# Antibody replacements against the ferric uptake regulation protein

The target is the ferric uptake regulation protein from a Gammaproteobacteria bacterium: MIDLVYIAILKANRLRPTTVRLAVLSVMSDYEEGTHFTIEKIFDDLISSGVRKSVGSIYRTLKEFEDSGIVIRHQFDSIGTVYESNTGPDHDHTVCVVCGKIKEFYKPEFDSLRKEVVSESKGRLIKHTQTLYVMCEDCL

The starting antibody Fv, numbered sequentially along each chain: VH: QVQLKESGPGLVAPSQSLSITCTVSGFSLTDYHVNWIRQPPGKGLEWLGMIFSNGDTAYNSALKSRLSITKDNSKSQVFLKMNSLQTDDTARYYCARSGSRGLRILLFDYWGQGTLVTVSA VL: DIQMTQTTSSLSASLGDRVTISCRASHDVRKYVNWYQQKPDGTLKLLIYYASKLQSGVPSRFSGSGSGTDYSLTISNLEQEDVATYFCQQDRRLPPTFGGGTKLEIK

Backbone model:
Amino acid sequence: MIDLVYIAILKANRLRPTTVRLAVLSVMSDYEEGTHFTIEKIFDDLISSGVRKSVGSIYRTLKEFEDSGIVIRHQFDSIGTVYESNTGPDHDHTVCVVCGKIKEFYKPEFDSLRKEVVSESKGRLIKHTQTLYVMCEDCL
Amino acid sequence: QVQLKESGPGLVAPSQSLSITCTVSGFSLTDYHVNWIRQPPGKGLEWLGMIFSNGDTAYNSALKSRLSITKDNSKSQVFLKMNSLQTDDTARYYCARSGSRGLRILLFDYWGQGTLVTVSA
Amino acid sequence: DIQMTQTTSSLSASLGDRVTISCRASHDVRKYVNWYQQKPDGTLKLLIYYASKLQSGVPSRFSGSGSGTDYSLTISNLEQEDVATYFCQQDRRLPPTFGGGTKLEIK
Repeated sequence: MIDLVYIAILKANRLRPTTVRLAVLSVMSDYEEGTHFTIEKIFDDLISSGVRKSVGSIYRTLKEFEDSGIVIRHQFDSIGTVYESNTGPDHDHTVCVVCGKIKEFYKPEFDSLRKEVVSESKGRLIKHTQTLYVMCEDCL
Repeated sequence: QVQLKESGPGLVAPSQSLSITCTVSGFSLTDYHVNWIRQPPGKGLEWLGMIFSNGDTAYNSALKSRLSITKDNSKSQVFLKMNSLQTDDTARYYCARSGSRGLRILLFDYWGQGTLVTVSA
Repeated sequence: DIQMTQTTSSLSASLGDRVTISCRASHDVRKYVNWYQQKPDGTLKLLIYYASKLQSGVPSRFSGSGSGTDYSLTISNLEQEDVATYFCQQDRRLPPTFGGGTKLEIK
């Protein structure tokens, strides 16, 4: 049964509620918070739920969701492209260069500094990304 | 500065219709959704429905037959109409803004002060 | 519909105290829980969203936690301005639904 909230989310983002869009939303919504996933993971989970769509159609759907702000796409060195659900304000990441572990963090002091830099440029901040490549405690 | 303000009739007789206007400022109705929520005296909050930035609507299914939500983007106004009022429709009626884009379309980040509507003979 | 239950309807505490308000959902809401403050004059303000994320402009003495069906709002170092009724709300499914509220008073 399709949850009516997914139809509402798609309408709110000016997307027609097609079968593939509803299926991707439903699969993503079952992931734990902070899960970073690949196109391959979505593809595999869709097959497990009985939905057969090409990798190309899933890629196109994730692109539409990125453009709408439903997902955030990341390109991390040594890991490649991953996605996450956009559930709140921006956050930053650490990435372990040894094991690939990704952790989220937020420090308001960085926000203050970023605002100061943007003010000096006389522009308006549209988006920021920050990734710290580290060796995590398990890999030290 | 984001603001929402409700304006309603105050007192309405049973079986009549309710009309409330939500006037917004500090954001465009083409960029954000607006929700209607009510609170009967001494009770909790009940979501009535919403109008999306694109003009589509969604309603609480328990009340859908009696509700109509519309808007005028150029006047920055959202309208709630509710038919066939009864005394248990007495409540403070709020409008609230929700999510511009993305997943959080039912997160109410700014609220009006609310307007009391009393349904009494 | 998902029912949100706040079993404590009122709570009394002293200035400077730490208080915790609980909220339970009838179904797993996957941290799609928001917290609102309603002042005595009826005005409402968003405090916490997605279970634990602090809304801009809200003091850091407010925090949220929880997962699955069990969620809580914590107010540390209670101040006089925190006298209000606090509501949880789920936005996992339509219709969005609210808890019954917890009224906080300063003794």

All structures and changes in binding here are predictions, not measurements.

## 1. Heavy S53W

Heavy S53 in CDR-H2 only grazes target A12 and R14. What does tryptophan do here?

It brings a predicted gain and becomes the current lead. The tryptophan rests against target A12 and R14 and hydrogen-bonds to the K11 backbone, while heavy D31 gains a salt bridge to target R14. The ring probably covers surface that serine cannot reach.

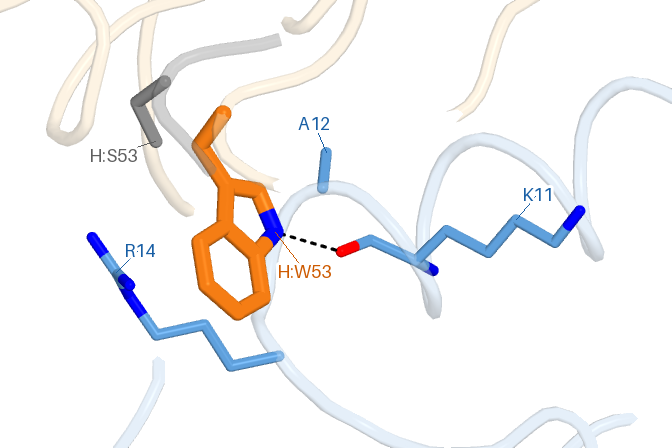
Heavy S53W beside target K11, A12 and R14, with the old side chain gray, the new one orange and target residues blue. These views use one predicted model apiece and draw its polar contacts as dashes; a bond that most other predictions lack is treated as absent in the text.

## 2. Heavy R104Y, light L94G

Heavy R104 in CDR-H3 brushes target T87, and light L94 in CDR-L3 lies against target L4 and V5. How do tyrosine and glycine compare?

The mutant scores far below the current lead. Heavy Y104 meets target T87 and hydrogen-bonds to its backbone, but glycine gives up leucine's hydrophobic packing, the likelier cost.

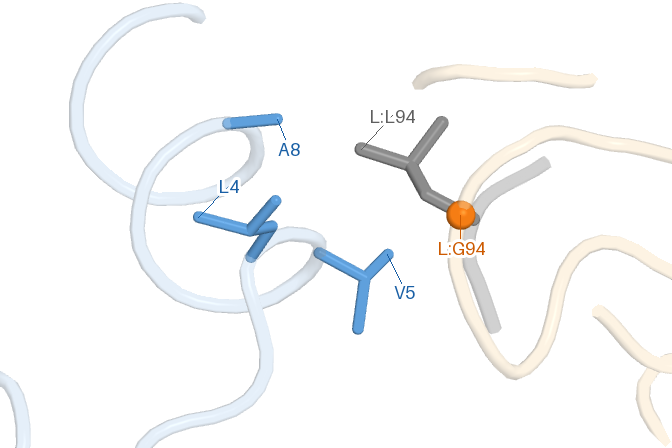
Light L94G near target L4, V5 and A8.

## 3. Light R92Y, light L94T

In CDR-L3, light R92 forms a salt bridge with target D30 and a hydrogen bond to the S29 backbone, while light L94 covers target L4 and V5. What if they become tyrosine and threonine?

A large predicted loss follows. Tyrosine makes only glancing contacts, and threonine retains target V5 alone. Both the lost charge pair and the reduced packing may contribute.

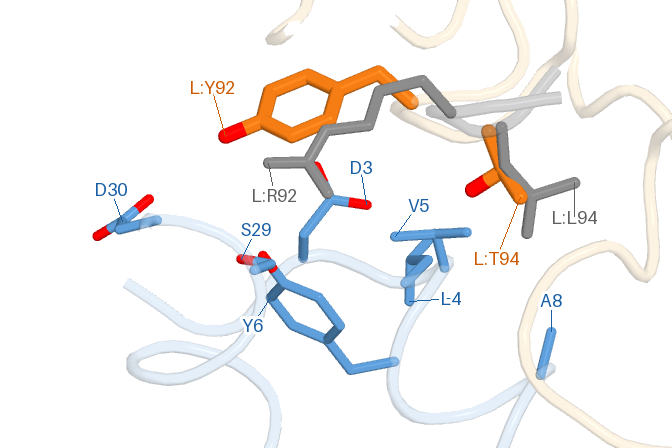
Light R92Y and L94T with target L4, V5, S29 and D30.

## 4. Heavy G102Y, light R30H

The backbone of heavy G102 in CDR-H3 hydrogen-bonds to target N13 and S68. Light R30 in CDR-L1 bonds to the backbone of target D30 and Y31. What happens with tyrosine and histidine?

The calculation strongly disfavors the pair. It yields no reliable arrangement of the complex, so contacts cannot explain the result.

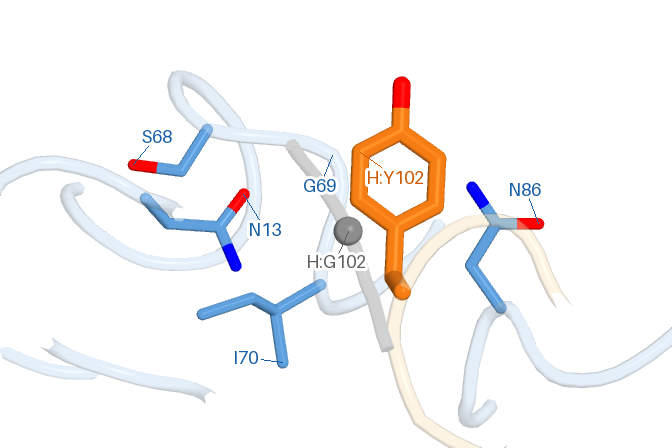
Heavy G102Y with target N13, S68, G69 and I70.

## 5. Heavy G102K, light Y32F

Heavy G102 bonds to target N13 and S68, and light Y32 in CDR-L1 skims target T87. How do lysine and phenylalanine fare?

Together they are expected to reduce affinity. Lysine touches target N13, G69 and I70 but loses the S68 backbone bond, and phenylalanine finds no lasting contact. The loop may need glycine to approach so closely.

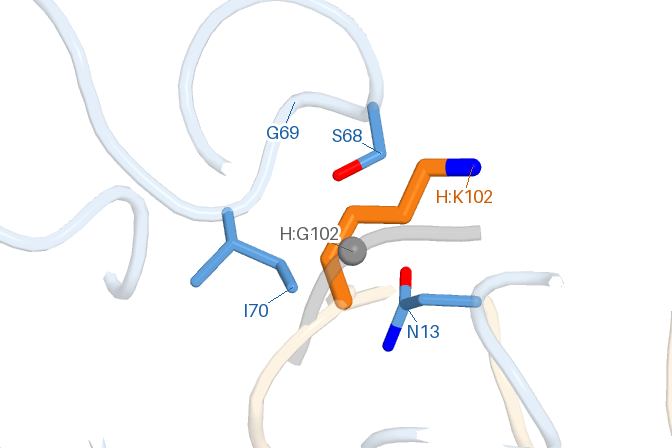
Heavy G102K among target N13, S68, G69 and I70.

## 6. Light Y50Q

Light Y50 in CDR-L2 leans on target E33 and T87. What does glutamine change?

Predicted binding stays about level, and the current lead stands. Glutamine keeps only the target T87 contact, but light K53 gains a salt bridge to target E33 and a hydrogen bond to T87, perhaps compensating.

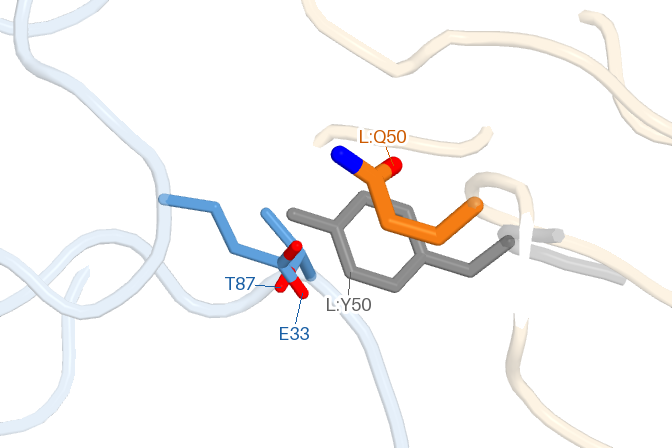
Light Y50Q beside target E33 and T87.

## 7. Heavy W53K, heavy L103I

Heavy W53 engages target K11, A12 and R14, while heavy L103 in CDR-H3 sits against target I9 and I70. What follows from lysine and isoleucine?

These replacements are expected to hurt. The antibody shifts, and although new hydrogen bonds form, heavy T30 and D31 release target R14 and isoleucine loses target I70. Polar contacts apparently fail to make up for the original fit.

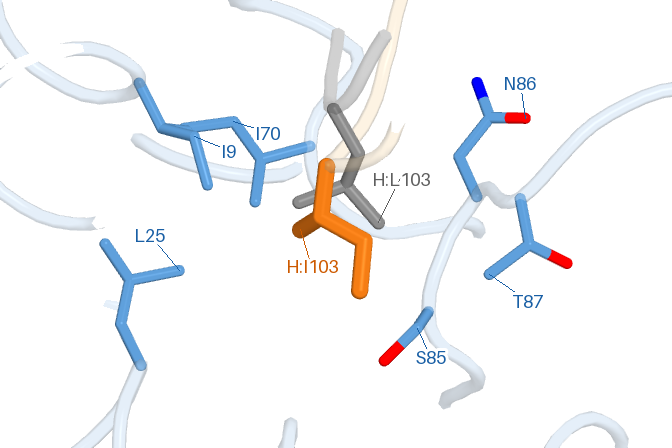
Heavy L103I with target I9, I70 and N86.

## 8. Light K53L, light L94F

Light K53 in CDR-L2 lies along target G88 and P89, and light L94 meets target L4 and V5. How does the interface respond to leucine and phenylalanine?

The calculation is roughly indifferent, so neither is kept. Both preserve those contacts, and phenylalanine also reaches target A8, suggesting that light position 94 accepts different bulky hydrophobic residues.

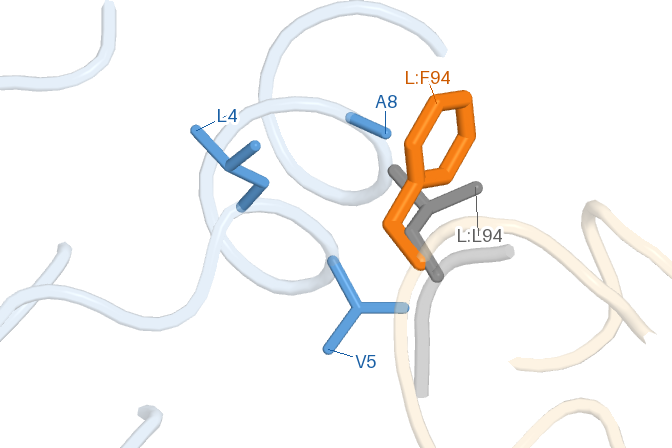
Light L94F near target L4, V5 and A8.

## 9. Heavy R104Y, light Y32W

Heavy R104 and light Y32 each make only faint contact with target T87. What if they become tyrosine and tryptophan?

This mutant is expected to enhance affinity and becomes the current lead. Both rings press against target T87, and heavy Y104 hydrogen-bonds to its backbone. Fuller coverage of this loop probably helps, though the credit cannot be divided. The result also points toward light L94G as the liability in mutant 2.

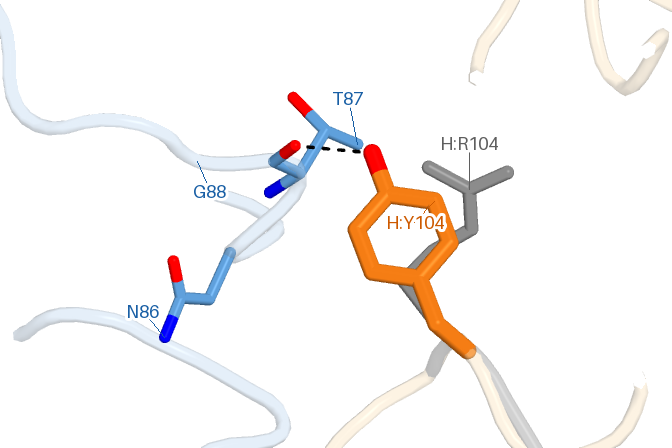
Heavy R104Y beside target N86, T87 and G88.

## 10. Heavy L103I, light K31W

Heavy L103 contacts target I9 and I70, and light K31 in CDR-L1 forms a salt bridge with target E33. Where do isoleucine and tryptophan leave the design?

It scores far below the current lead. Tryptophan settles on target E32, leaving light K53 to pair with target E33. Isoleucine again misses target I70, and heavy G102 loses its bond to target S68. Branching nearer the backbone may disturb CDR-H3, although this replacement is never tested alone.

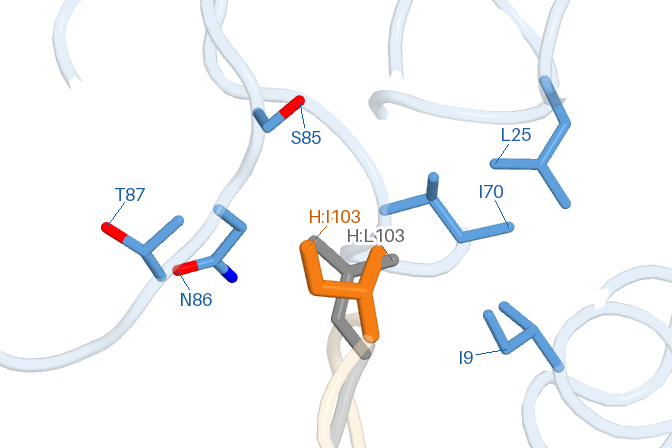
Heavy L103I with target I9, I70 and S85.

## 11. Heavy T30D

Heavy T30 in CDR-H1 hydrogen-bonds through its backbone to target R14. What does a negative charge do here?

It produces a predicted loss. The backbone bond persists without any new salt bridge, and light K53 loses its hydrogen bond to target G88. The local contacts offer no clear explanation.

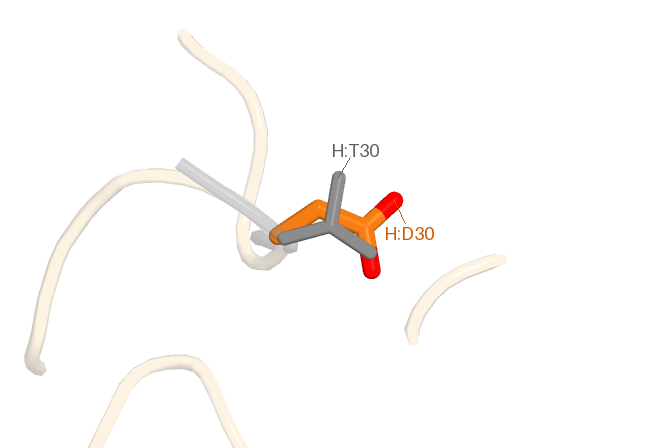
Heavy T30D, with no target residue close enough to draw.

## 12. Heavy A58V, light K53V

Heavy A58 in CDR-H2 has no consistent target contact. Light K53 touches target T87, G88 and P89 and bonds to the G88 backbone. How does valine at both positions compare?

The calculation favors the pair, which joins the current lead. Heavy V58 still lacks a stable contact, while light V53 covers target G88 and P89. Heavy H33 gains a hydrogen bond to the target A12 backbone, and heavy Y104 moves its bond from target T87 to G88. The benefit may be indirect, and either replacement could supply it.

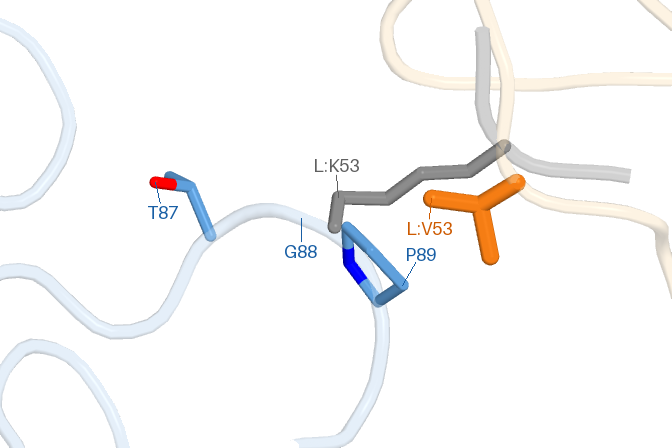
Light K53V beside target T87, G88 and P89.

## 13. Heavy Y104S, light Y50S

Heavy Y104 and light Y50 both engage target T87 and G88. What happens with two serines?

The predicted loss is large. Heavy S104 still touches target T87 but lacks the G88 bond, light S50 meets target E33 instead, and light W32 lets go of target T87. Serines seem too small to maintain the packing around this loop.

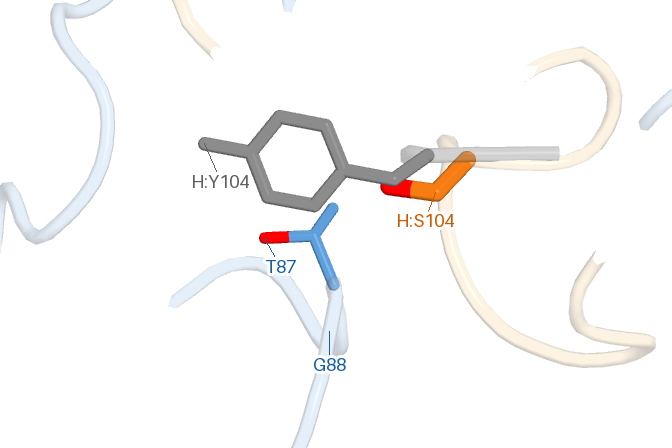
Heavy Y104S near target T87 and G88, with the old binder laid onto the new pose.

## 14. Heavy Y104S, heavy I105R

In CDR-H3, heavy Y104 contacts target T87 and G88, and heavy I105 nestles against target A8, I9 and A12. What do serine and arginine bring?

They are expected to hurt badly. No trustworthy pose emerges, so any reason is tentative, but charged arginine is a plausible mismatch for that nonpolar helix face.

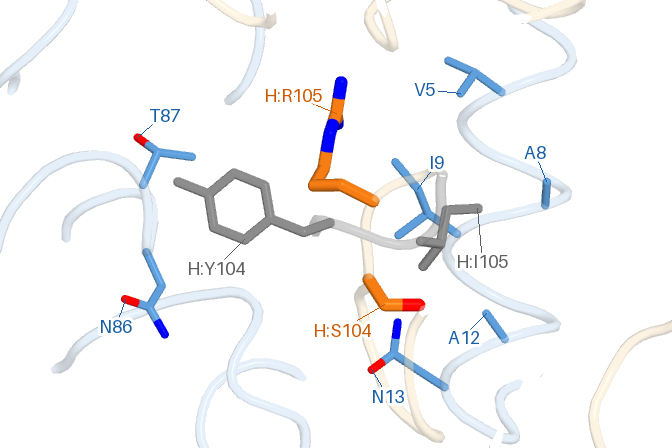
Heavy Y104S and I105R laid onto the earlier design's pose, near target A8, I9, A12 and T87.

## What the predictions favor

The best design carries heavy S53W, A58V and R104Y with light Y32W and K53V, and its predicted binding is far better than the start's: VH: QVQLKESGPGLVAPSQSLSITCTVSGFSLTDYHVNWIRQPPGKGLEWLGMIFWNGDTVYNSALKSRLSITKDNSKSQVFLKMNSLQTDDTARYYCARSGSRGLYILLFDYWGQGTLVTVSA VL: DIQMTQTTSSLSASLGDRVTISCRASHDVRKWVNWYQQKPDGTLKLLIYYASVLQSGVPSRFSGSGSGTDYSLTISNLEQEDVATYFCQQDRRLPPTFGGGTKLEIK

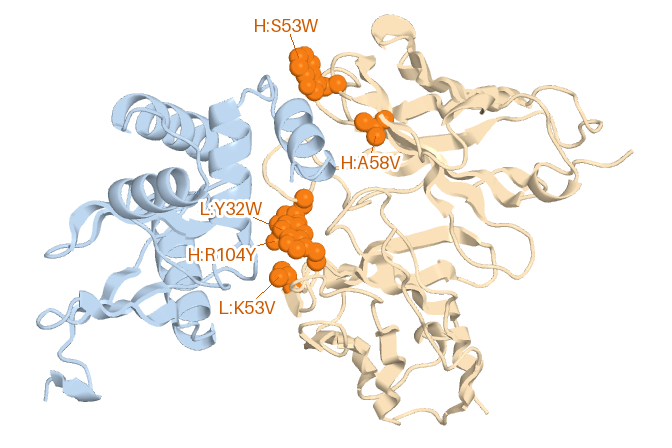
The final complex, with the target pale blue, the binder pale orange and changed side chains as orange spheres.

Along the target helix bearing A8, I9 and A12, the predictions favor aromatic heavy F52 and W53 and aliphatic heavy L103 and I105. Heavy G102 bonds through its backbone to target N13 and S68. The target's T87–P89 loop suits heavy Y104 and light W32, Y50 and V53, while target L4 and V5 suit leucine or phenylalanine at light position 94.

Complementary charges complete the modelled interface: heavy D31 faces target R14, light K31 faces target E33, and light R92 and R93 face target D3.

Judging mostly from paired replacements, the calculation disfavors enlarging heavy G102, shrinking heavy Y104 or light L94, swapping heavy L103 for isoleucine, putting charge at heavy positions 30, 53 or 105, and removing the basic side chains of light R30, K31 or R92.